The target is an antibiotic biosynthesis monooxygenase from Gammaproteobacteria: MAKVVLKGHIIIPKTNRQVILDELKKHIDLTRQESGCLIFQITQDNSDADKFWVYEEFVNKEAFDLHQARVHLSDWGRVSCGVQRYYEPLIVVD

The starting binder is an antibody Fv: VH: QVQLVQSGAEVKKPGASVKVSCKAFGYSFNKGITHWVRQAPGQGLEWVGWILPSSGFARYAQKFQGRVTMTRDTSISTAYMELSRLRSDDTAVYYCARHTPREYGAFASWGQGTMVTVSS VL: DIQMTQSPSSVSASVGDRVTIACQASQYSSGNLNWYQQRPGKAPQLLIYAVDNLQSGVPSRFSGSGSGTDFTLTINSLQPEDFATYYCQQERDLRFTFGGGTKLEIK

Modelled complex:
């Protein structure tokens, strides 16, 4: 099964930032409980307080698609509509 | 406001297939997961699976793996469930339901049900 | 898959009574435990979500509780419209399991 990697960054606006960050903590915990999640890291940029680096690994494409479906339904998905997302194309690692 | 309207009753012979439709009203069909649940006469509820209309990705209960296919047509806000190689114990009312868009979501809106009868 | 054991399978009670229905999961879940009411000939209706949250429009005589693997639905002061079948439902990794149901009958 080919591992998949998603990486890039997000911009969390100052407006409503604390609510988004509180929900992000829950989102990270829930994602790491998914059986197909290998790595899920979100790290604030050293210089830009609005910028957060994203690195995710999943066991295969199906696990990634299941994660995306959960996000679509999650409280994180609901409160993060103002978050700008800048991702590289999904990487498939044989 | 939110409404799910299902196709009419079906009578099928063993070995045939059936395809049930579920048209969504009053919400963004693409933003929600649509579930299918069945109930045999006099028995309890049994989850069949779900589909995410935006991608077409679906997940099925293990019992139905290999016999069920869920699809959708986003242009008419309609979900479909097809069950193949029908047996008499597939006789049931089949419901579609909308998954609430939240972390601990549940099935808040249900279709009226479609009776599928499998008899020789 | 999580197995759900619901008890009792049926109960007879009178208007005004207090009834408790139990659900036990075979494994700890992510905490998404829901309760549904189904009246004869009707589709199920959501009653309680996420263990103890009442769905909009549900009377306060209904309450949910529990944690881990053990959950309960309590109906205080039964009304005539409460005679129905009740189902619990649990979720893990977006897979869903219903309990076997509890039929609540008028005594």
């Amino acid at each position: 099964m080919a591992k998949v990697v998603l990486k890039g960054h997000i911009i969390i606006p100052k407006t409503n930032r604390q609510v988004i960050l509180d929900e992000l903590k829950k989102h990270i915990d829930l994602t790491r409980q998914e059986s197909g999640c290998l790595i899920f890291q979100i790290t604030q940029d050293n210089s830009d307080a609005d910028k957060f680096w994203v690195y995710e690994e999943f066991v295969n494409k199906e696990a990634f698609d299941l994660h995306q479906a959960r996000v679509h339904l999650s409280d994180w998905g609901r409160v993060s509509c103002g978050v700008q997302r800048y991702y590289e194309p999904l990487i498939v690692v044989d | 406001q939110v409404q799910l309207v299902q196709s009419g009753a079906e009578v099928k012979k063993p070995g045939a297939s059936v395809k049930v439709s579920c048209k969504a009203f009053g919400y963004s069909f693409n933003k929600g997961i649509t579930h299918w649940v069945r109930q045999a006469p006099g028995q309890g509820l049994e989850w069949v699976g779900w589909i995410l209309p935006s991608s077409g990705f679906a997940r099925y209960a293990q019992k139905f793996q290999g016999r069920v296919t869920m699809t959708r047509d986003t242009s008419i806000s309609t979900a479909y469930m097809e069950l193949s190689r029908l047996r008499s114990d597939d006789t049931a009312v089949y419901y579609c339901a909308r998954h609430t868009p939240r972390e601990y979501g549940a099935f808040a809106s249900w279709g009226q049900g479609t009776m599928v009868t499998v008899s020789s | 898959d999580i197995q759900m054991t619901q008890s009792p399978s049926s109960v007879s009670a009178s208007v005004g009574d207090r009834v408790t229905i139990a659900c036990q999961a075979s494994q700890y879940s992510s905490g998404n435990l829901n309760w549904y009411q189904q009246r004869p000939g009707k589709a199920p209706q959501l009653l309680i979500y996420a263990v103890d949250n009442l769905q909009s429009g549900v009377p306060s005589r209904f309450s949910g509780s529990g944690s881990g693997t053990d959950f309960t639905l309590t109906i205080n002061s039964l009304q005539p419209e409460d005679f129905a079948t009740y189902y619990c439902q649990q979720e893990r990794d977006l897979r869903f399991t219903f309990g076997g149901g509890t039929k609540l009958e008028i005594k």

The site is a largely helical stretch of the target, where nonpolar L66, A69 and L73 lie among polar residues such as D65, R70 and H72. Binder residues always carry VH or VL, numbered sequentially along each chain; residues without a prefix are the target's. At the start, CDR-H2 reaches from E62 to H72, CDR-H1 and CDR-H3 meet around L73, and CDR-L3 covers L66, A69 and R70. All structures here are predicted, and each outcome is computed from them, not measured. Each variant is built on, and compared with, the best design so far, called the reference.

What happens with VH L52I, in CDR-H2? Predicted binding is reduced. The leucine rests against A69 and H72, whereas the isoleucine variant cannot be placed reliably on the target. The two side chains are equal in size, so branching closer to the backbone may be what spoils the fit.

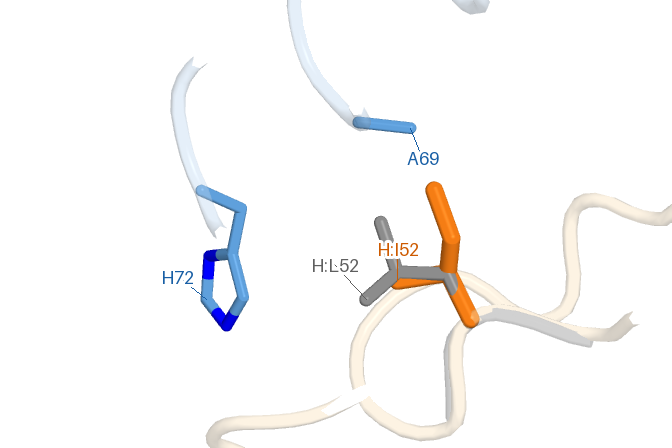
VH L52I near A69 and H72, overlaid on the reference pose, with the old side chain gray, the new one orange and target residues blue. Only one of the repeated predictions is pictured each time, with dashes for its possible hydrogen bonds; the text goes by what most predictions agree on, which may be fewer bonds.

How do VH N30T, VH W50L and VH S54Q fare together? They are predicted to be deleterious. VH N30 in CDR-H1 and VH S54 in CDR-H2 only graze H72, while VH W50 lies against L66 and A69. The variant has no dependable binding geometry. Losing the broad tryptophan ring is a plausible cause, though the edits are not separated.

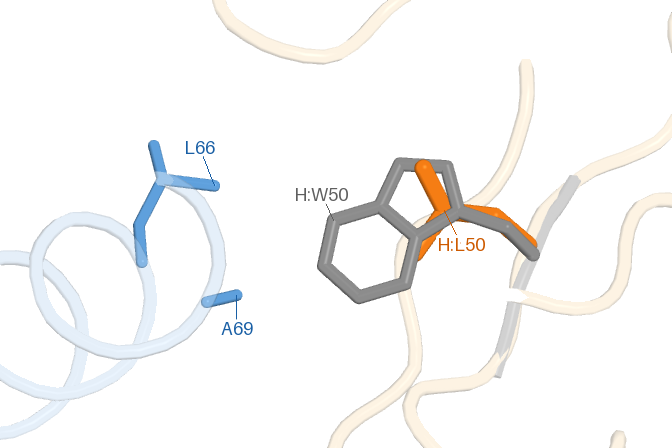
VH W50L beside L66 and A69, overlaid on the reference pose.

What about VH R102K with VL L94Q? Predicted affinity falls, and the binder's position becomes uncertain. In CDR-H3, VH R102 makes a backbone-to-backbone hydrogen bond with L73, which lysine could in principle keep. VL L94 in CDR-L3 fits against L66, A69 and R70, and a polar amide may suit that largely nonpolar patch poorly. Either edit could contribute.

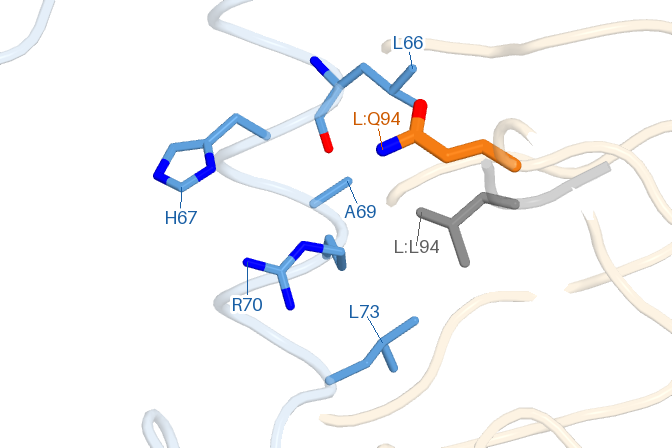
VL L94Q among L66, A69, R70 and L73, overlaid on the reference pose.

What follows from VH T100S, VH E103R and VL G31N? Predicted binding is essentially unchanged, so the starting design remains the reference. VH position 100 skims L73 either way, and VL position 31 in CDR-L1 makes no lasting contact. VH E103 forms a salt bridge with R70 and hydrogen bonds with D75, but sits near the negative charges of E23 and D75. Arginine keeps its contact with L30, bonds backbone to backbone with L73 and faces the like charge of R70, which now pairs with VL D93. These gains and losses may cancel.

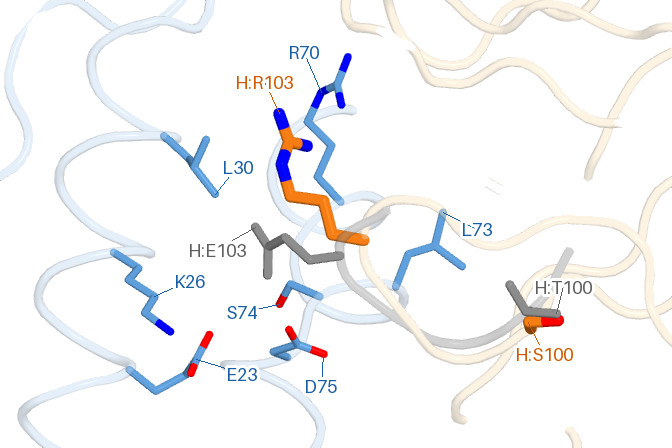
VH E103R and VH T100S with E23, L30, R70, L73 and D75.

Where do VH I33L, VH S54A and VH Y104R lead? Predicted binding is improved, and all three enter the reference. The contacts do little to explain why. VH position 33 in CDR-H1 still leans on L73, VH position 54 still grazes H72, and VH position 104 in CDR-H3 gives up a faint touch on L30. Elsewhere, VH E103 leaves L30 and VL L94 leaves L66. The credit belongs to the set.

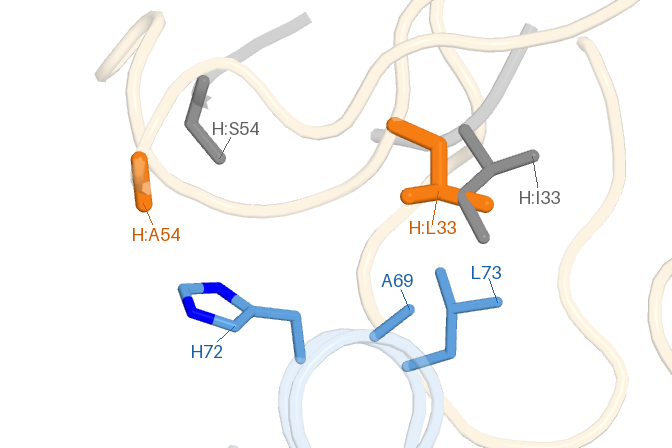
VH I33L and VH S54A near A69, H72 and L73.

What is the effect of VH L33Y, VH F57H and VH P101Y? Predicted affinity falls sharply. In the reference, VH L33 meets L73, VH F57 in CDR-H2 covers D65 and L66, and VH P101 in CDR-H3 brushes H72, L73 and R78. No convincing arrangement emerges for the variant. Two bulky tyrosines could crowd the region around L73, and histidine offers L66 a smaller, more polar ring.

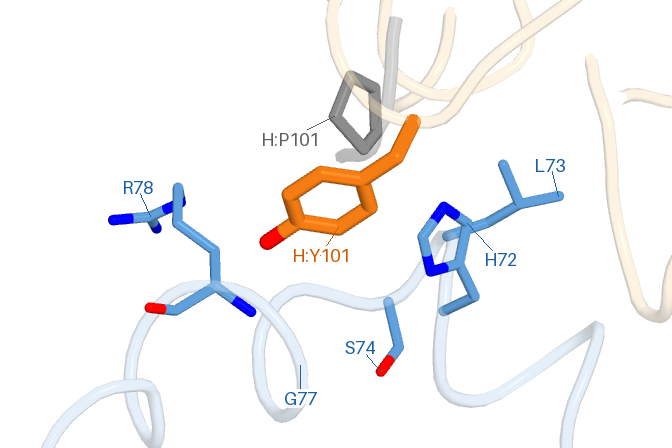
VH P101Y with H72, L73, G77 and R78.

And VH F57R on its own? It is predicted to be strongly deleterious, leaving the complex poorly defined. Arginine could in principle pair with D65, but the phenylalanine it replaces lies across both D65 and L66. The inference is that a flat, nonpolar face matters more here than a complementary charge.

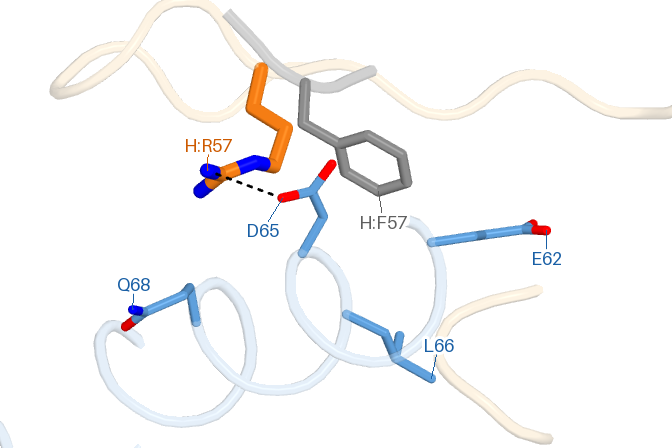
VH F57R beside E62, D65, L66 and Q68.

How does a variant with VH A54S, VH F57L and VH E103I compare? Its predicted binding is reduced. The serine gains a hydrogen bond to H72, but the leucine reaches only D65, losing L66. The isoleucine sits against L30 and S74, without the glutamate's repulsion from D75 but also without its hydrogen bonds to L73 and D75. Together, the losses appear to outweigh the gains.

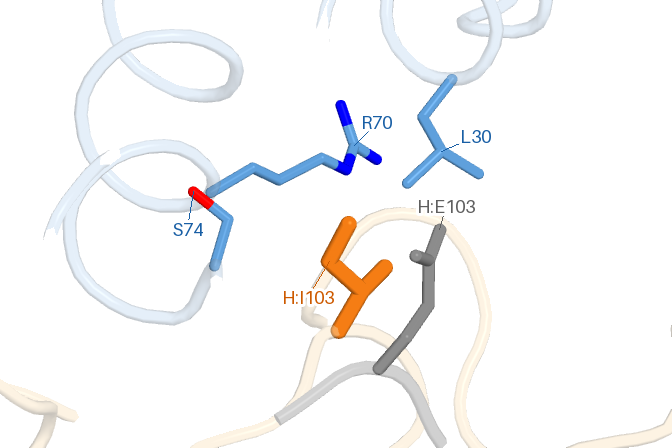
VH E103I near L30, R70 and S74, with the reference overlaid on the variant's pose.

Does VH T34I, in CDR-H1, make a difference? It is predicted to be neutral and is not kept. Neither threonine nor isoleucine engages the target steadily, which probably explains why the change in polarity is tolerated.

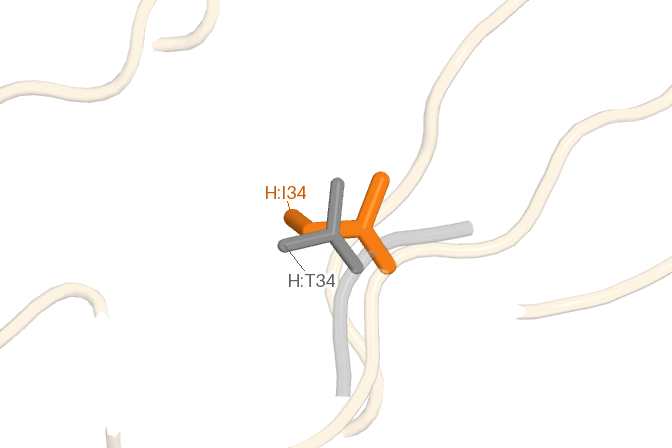
VH T34I, with no target residue close enough to be drawn.

What comes of pairing VH H99N in CDR-H3 with VL E91L in CDR-L3? Predicted affinity rises, and the pair joins the reference. The histidine rests on L73; the asparagine instead hydrogen bonds to the backbone of H72. VL E91 has no stable contact, whereas VL L91 reaches L73. The edits may be complementary, with an amide serving the backbone and a leucine covering the nonpolar side chain, but neither is tested alone.

The binder also shifts. VH L33 gains A69, VH R104 forms a salt bridge with D75, VH L52 trades A69 and H72 for D65, and VH W50 loses L66.

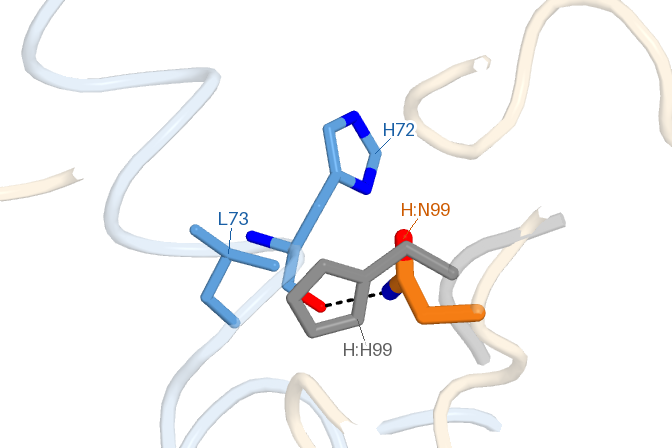
VH H99N beside H72 and L73, with the reference overlaid on the variant's pose.

In this new setting, what do VH F57R, VH P101R and VH R104I do? Predicted binding is greatly reduced, with no trustworthy placement of the binder. All three replaced residues touch the target: VH F57 spans E62, D65 and L66, VH P101 meets G77 and R78, and VH R104 pairs with D75, though close to positive R78. Given its earlier result, VH F57R may be enough to explain this. Removing the salt bridge and putting arginine where proline meets R78 could add to the cost.

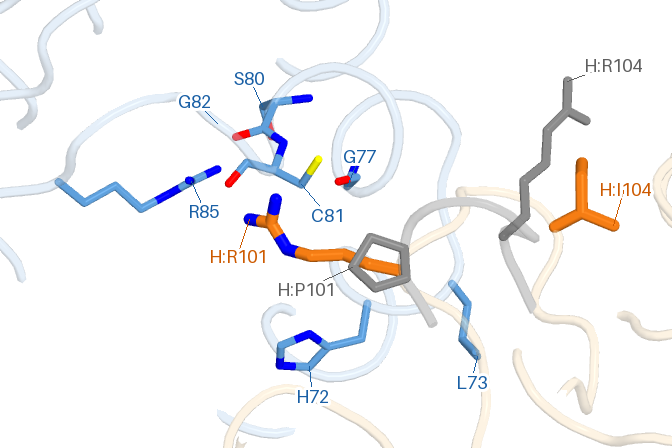
VH P101R and VH R104I with H72, L73, G77 and R85, overlaid on the reference pose.

What does VH A54E do alone? The edit is predicted to be beneficial and is carried forward. Alanine has no steady partner in the reference, while glutamate lies against H72 and hydrogen bonds to it. Its length and carboxylate seem well suited to reaching the histidine. Neighbouring contacts grow too: VH L33 adds H72, and VH L52 adds Q68 and A69.

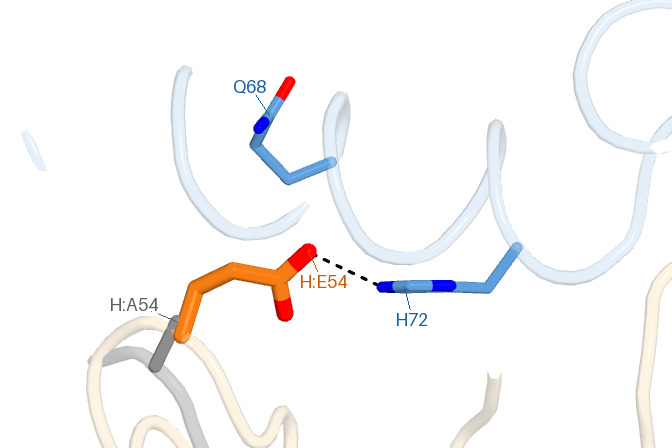
VH A54E near Q68 and H72.

How does the interface respond to VH L33H? Predicted affinity falls steeply. The leucine nestles among A69, H72 and L73, and with histidine the binder finds no well-supported position. This spot seems to prefer an aliphatic side chain to a polar ring, a reading that also fits the designs carrying isoleucine and tyrosine here.

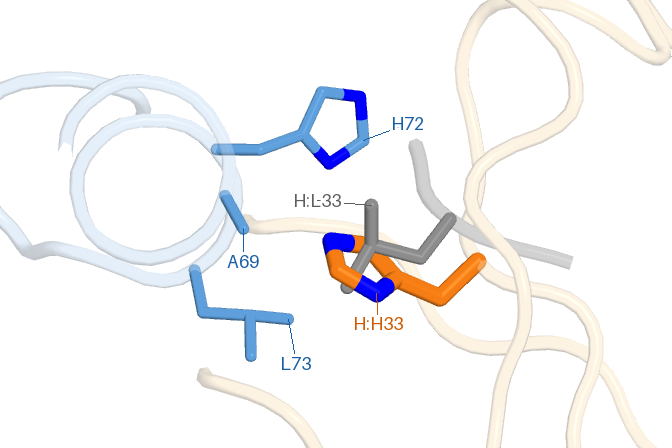
VH L33H among A69, H72 and L73.

What if CDR-H2 takes VH E54N and VH S55E? A large reduction in binding is predicted. The shorter asparagine loses the hold on H72. VH S55 hydrogen bonds to D65, and the glutamate replacing it still touches D65 but sets one negative charge against another. VH L33 also loses A69. Lost hydrogen bonds and added repulsion probably both contribute, in unknown shares.

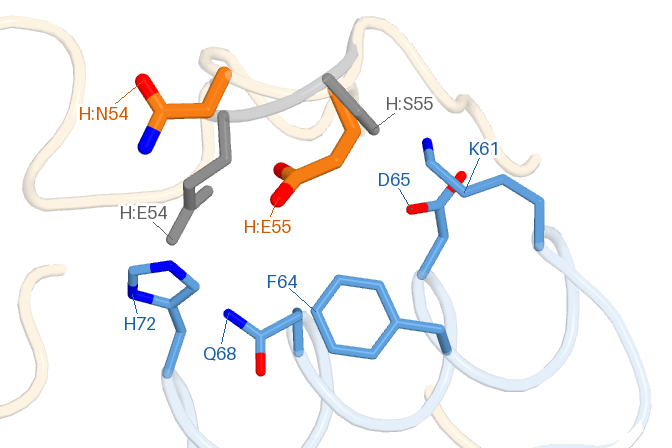
VH S55E and VH E54N with K61, D65, Q68 and H72.

What does VH N30T do by itself? Predicted binding stays about the same, and so the reference stands. Both side chains make only glancing contact with H72. This suggests that the earlier variant containing it suffers from VH W50L or VH S54Q, although the surrounding design has since changed.

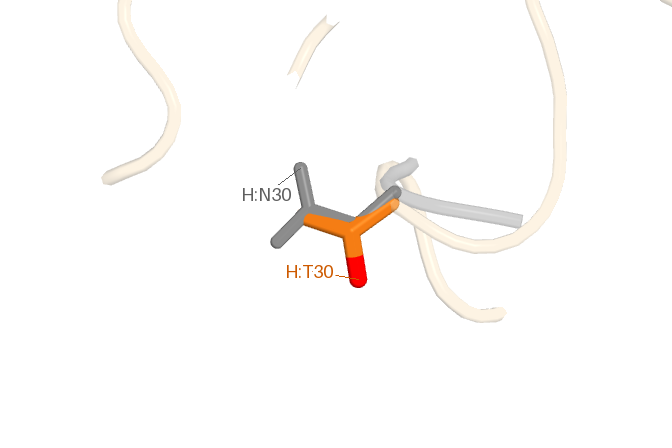
VH N30T, with no target residue near enough to appear.

The best design overall is therefore the reference established by VH A54E. Relative to the start it carries VH I33L, VH S54E, VH H99N, VH Y104R and VL E91L. Its predicted binding is greatly improved, and its interface is modelled with confidence.

Its sequence is: VH: QVQLVQSGAEVKKPGASVKVSCKAFGYSFNKGLTHWVRQAPGQGLEWVGWILPESGFARYAQKFQGRVTMTRDTSISTAYMELSRLRSDDTAVYYCARNTPRERGAFASWGQGTMVTVSS VL: DIQMTQSPSSVSASVGDRVTIACQASQYSSGNLNWYQQRPGKAPQLLIYAVDNLQSGVPSRFSGSGSGTDFTLTINSLQPEDFATYYCQQLRDLRFTFGGGTKLEIK

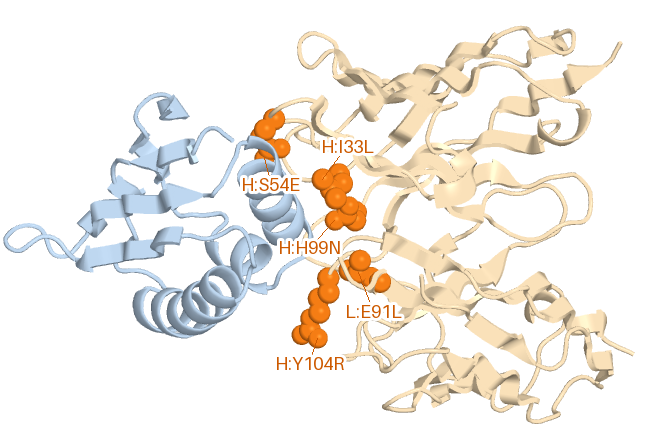
The whole final complex, with the target pale blue, the binder pale orange and side chains that differ from the start as orange spheres.

What, then, does this target want from a binder? The predictions favor nonpolar cover over L66, A69 and L73. Single edits give the clearest support to an aromatic ring at VH F57 and to leucines at VH L33 and VH L52. VH W50, VL L91 and VL L94 extend that cover, though their evidence comes from combined edits, and the untested VL F96 also meets L73.

Around this patch, the predictions favor well-placed polar partners. VH E54, bonding to H72, is the one gain isolated by a single edit. The final model also has VH N99 bonding to the backbone of H72, a small hydroxyl at VH S55 for D65, and a positive charge at VH R104 for D75, with VH P101 resting on R78.

The predictions disfavor histidine at VH position 33, isoleucine at VH position 52 and arginine at VH position 57. Less directly, they argue against an acid at VH position 55, a smaller side chain at VH position 50 and a polar one at VL position 94. On this surface, they favor adding hydrogen bonds at the rim while keeping the nonpolar centre covered.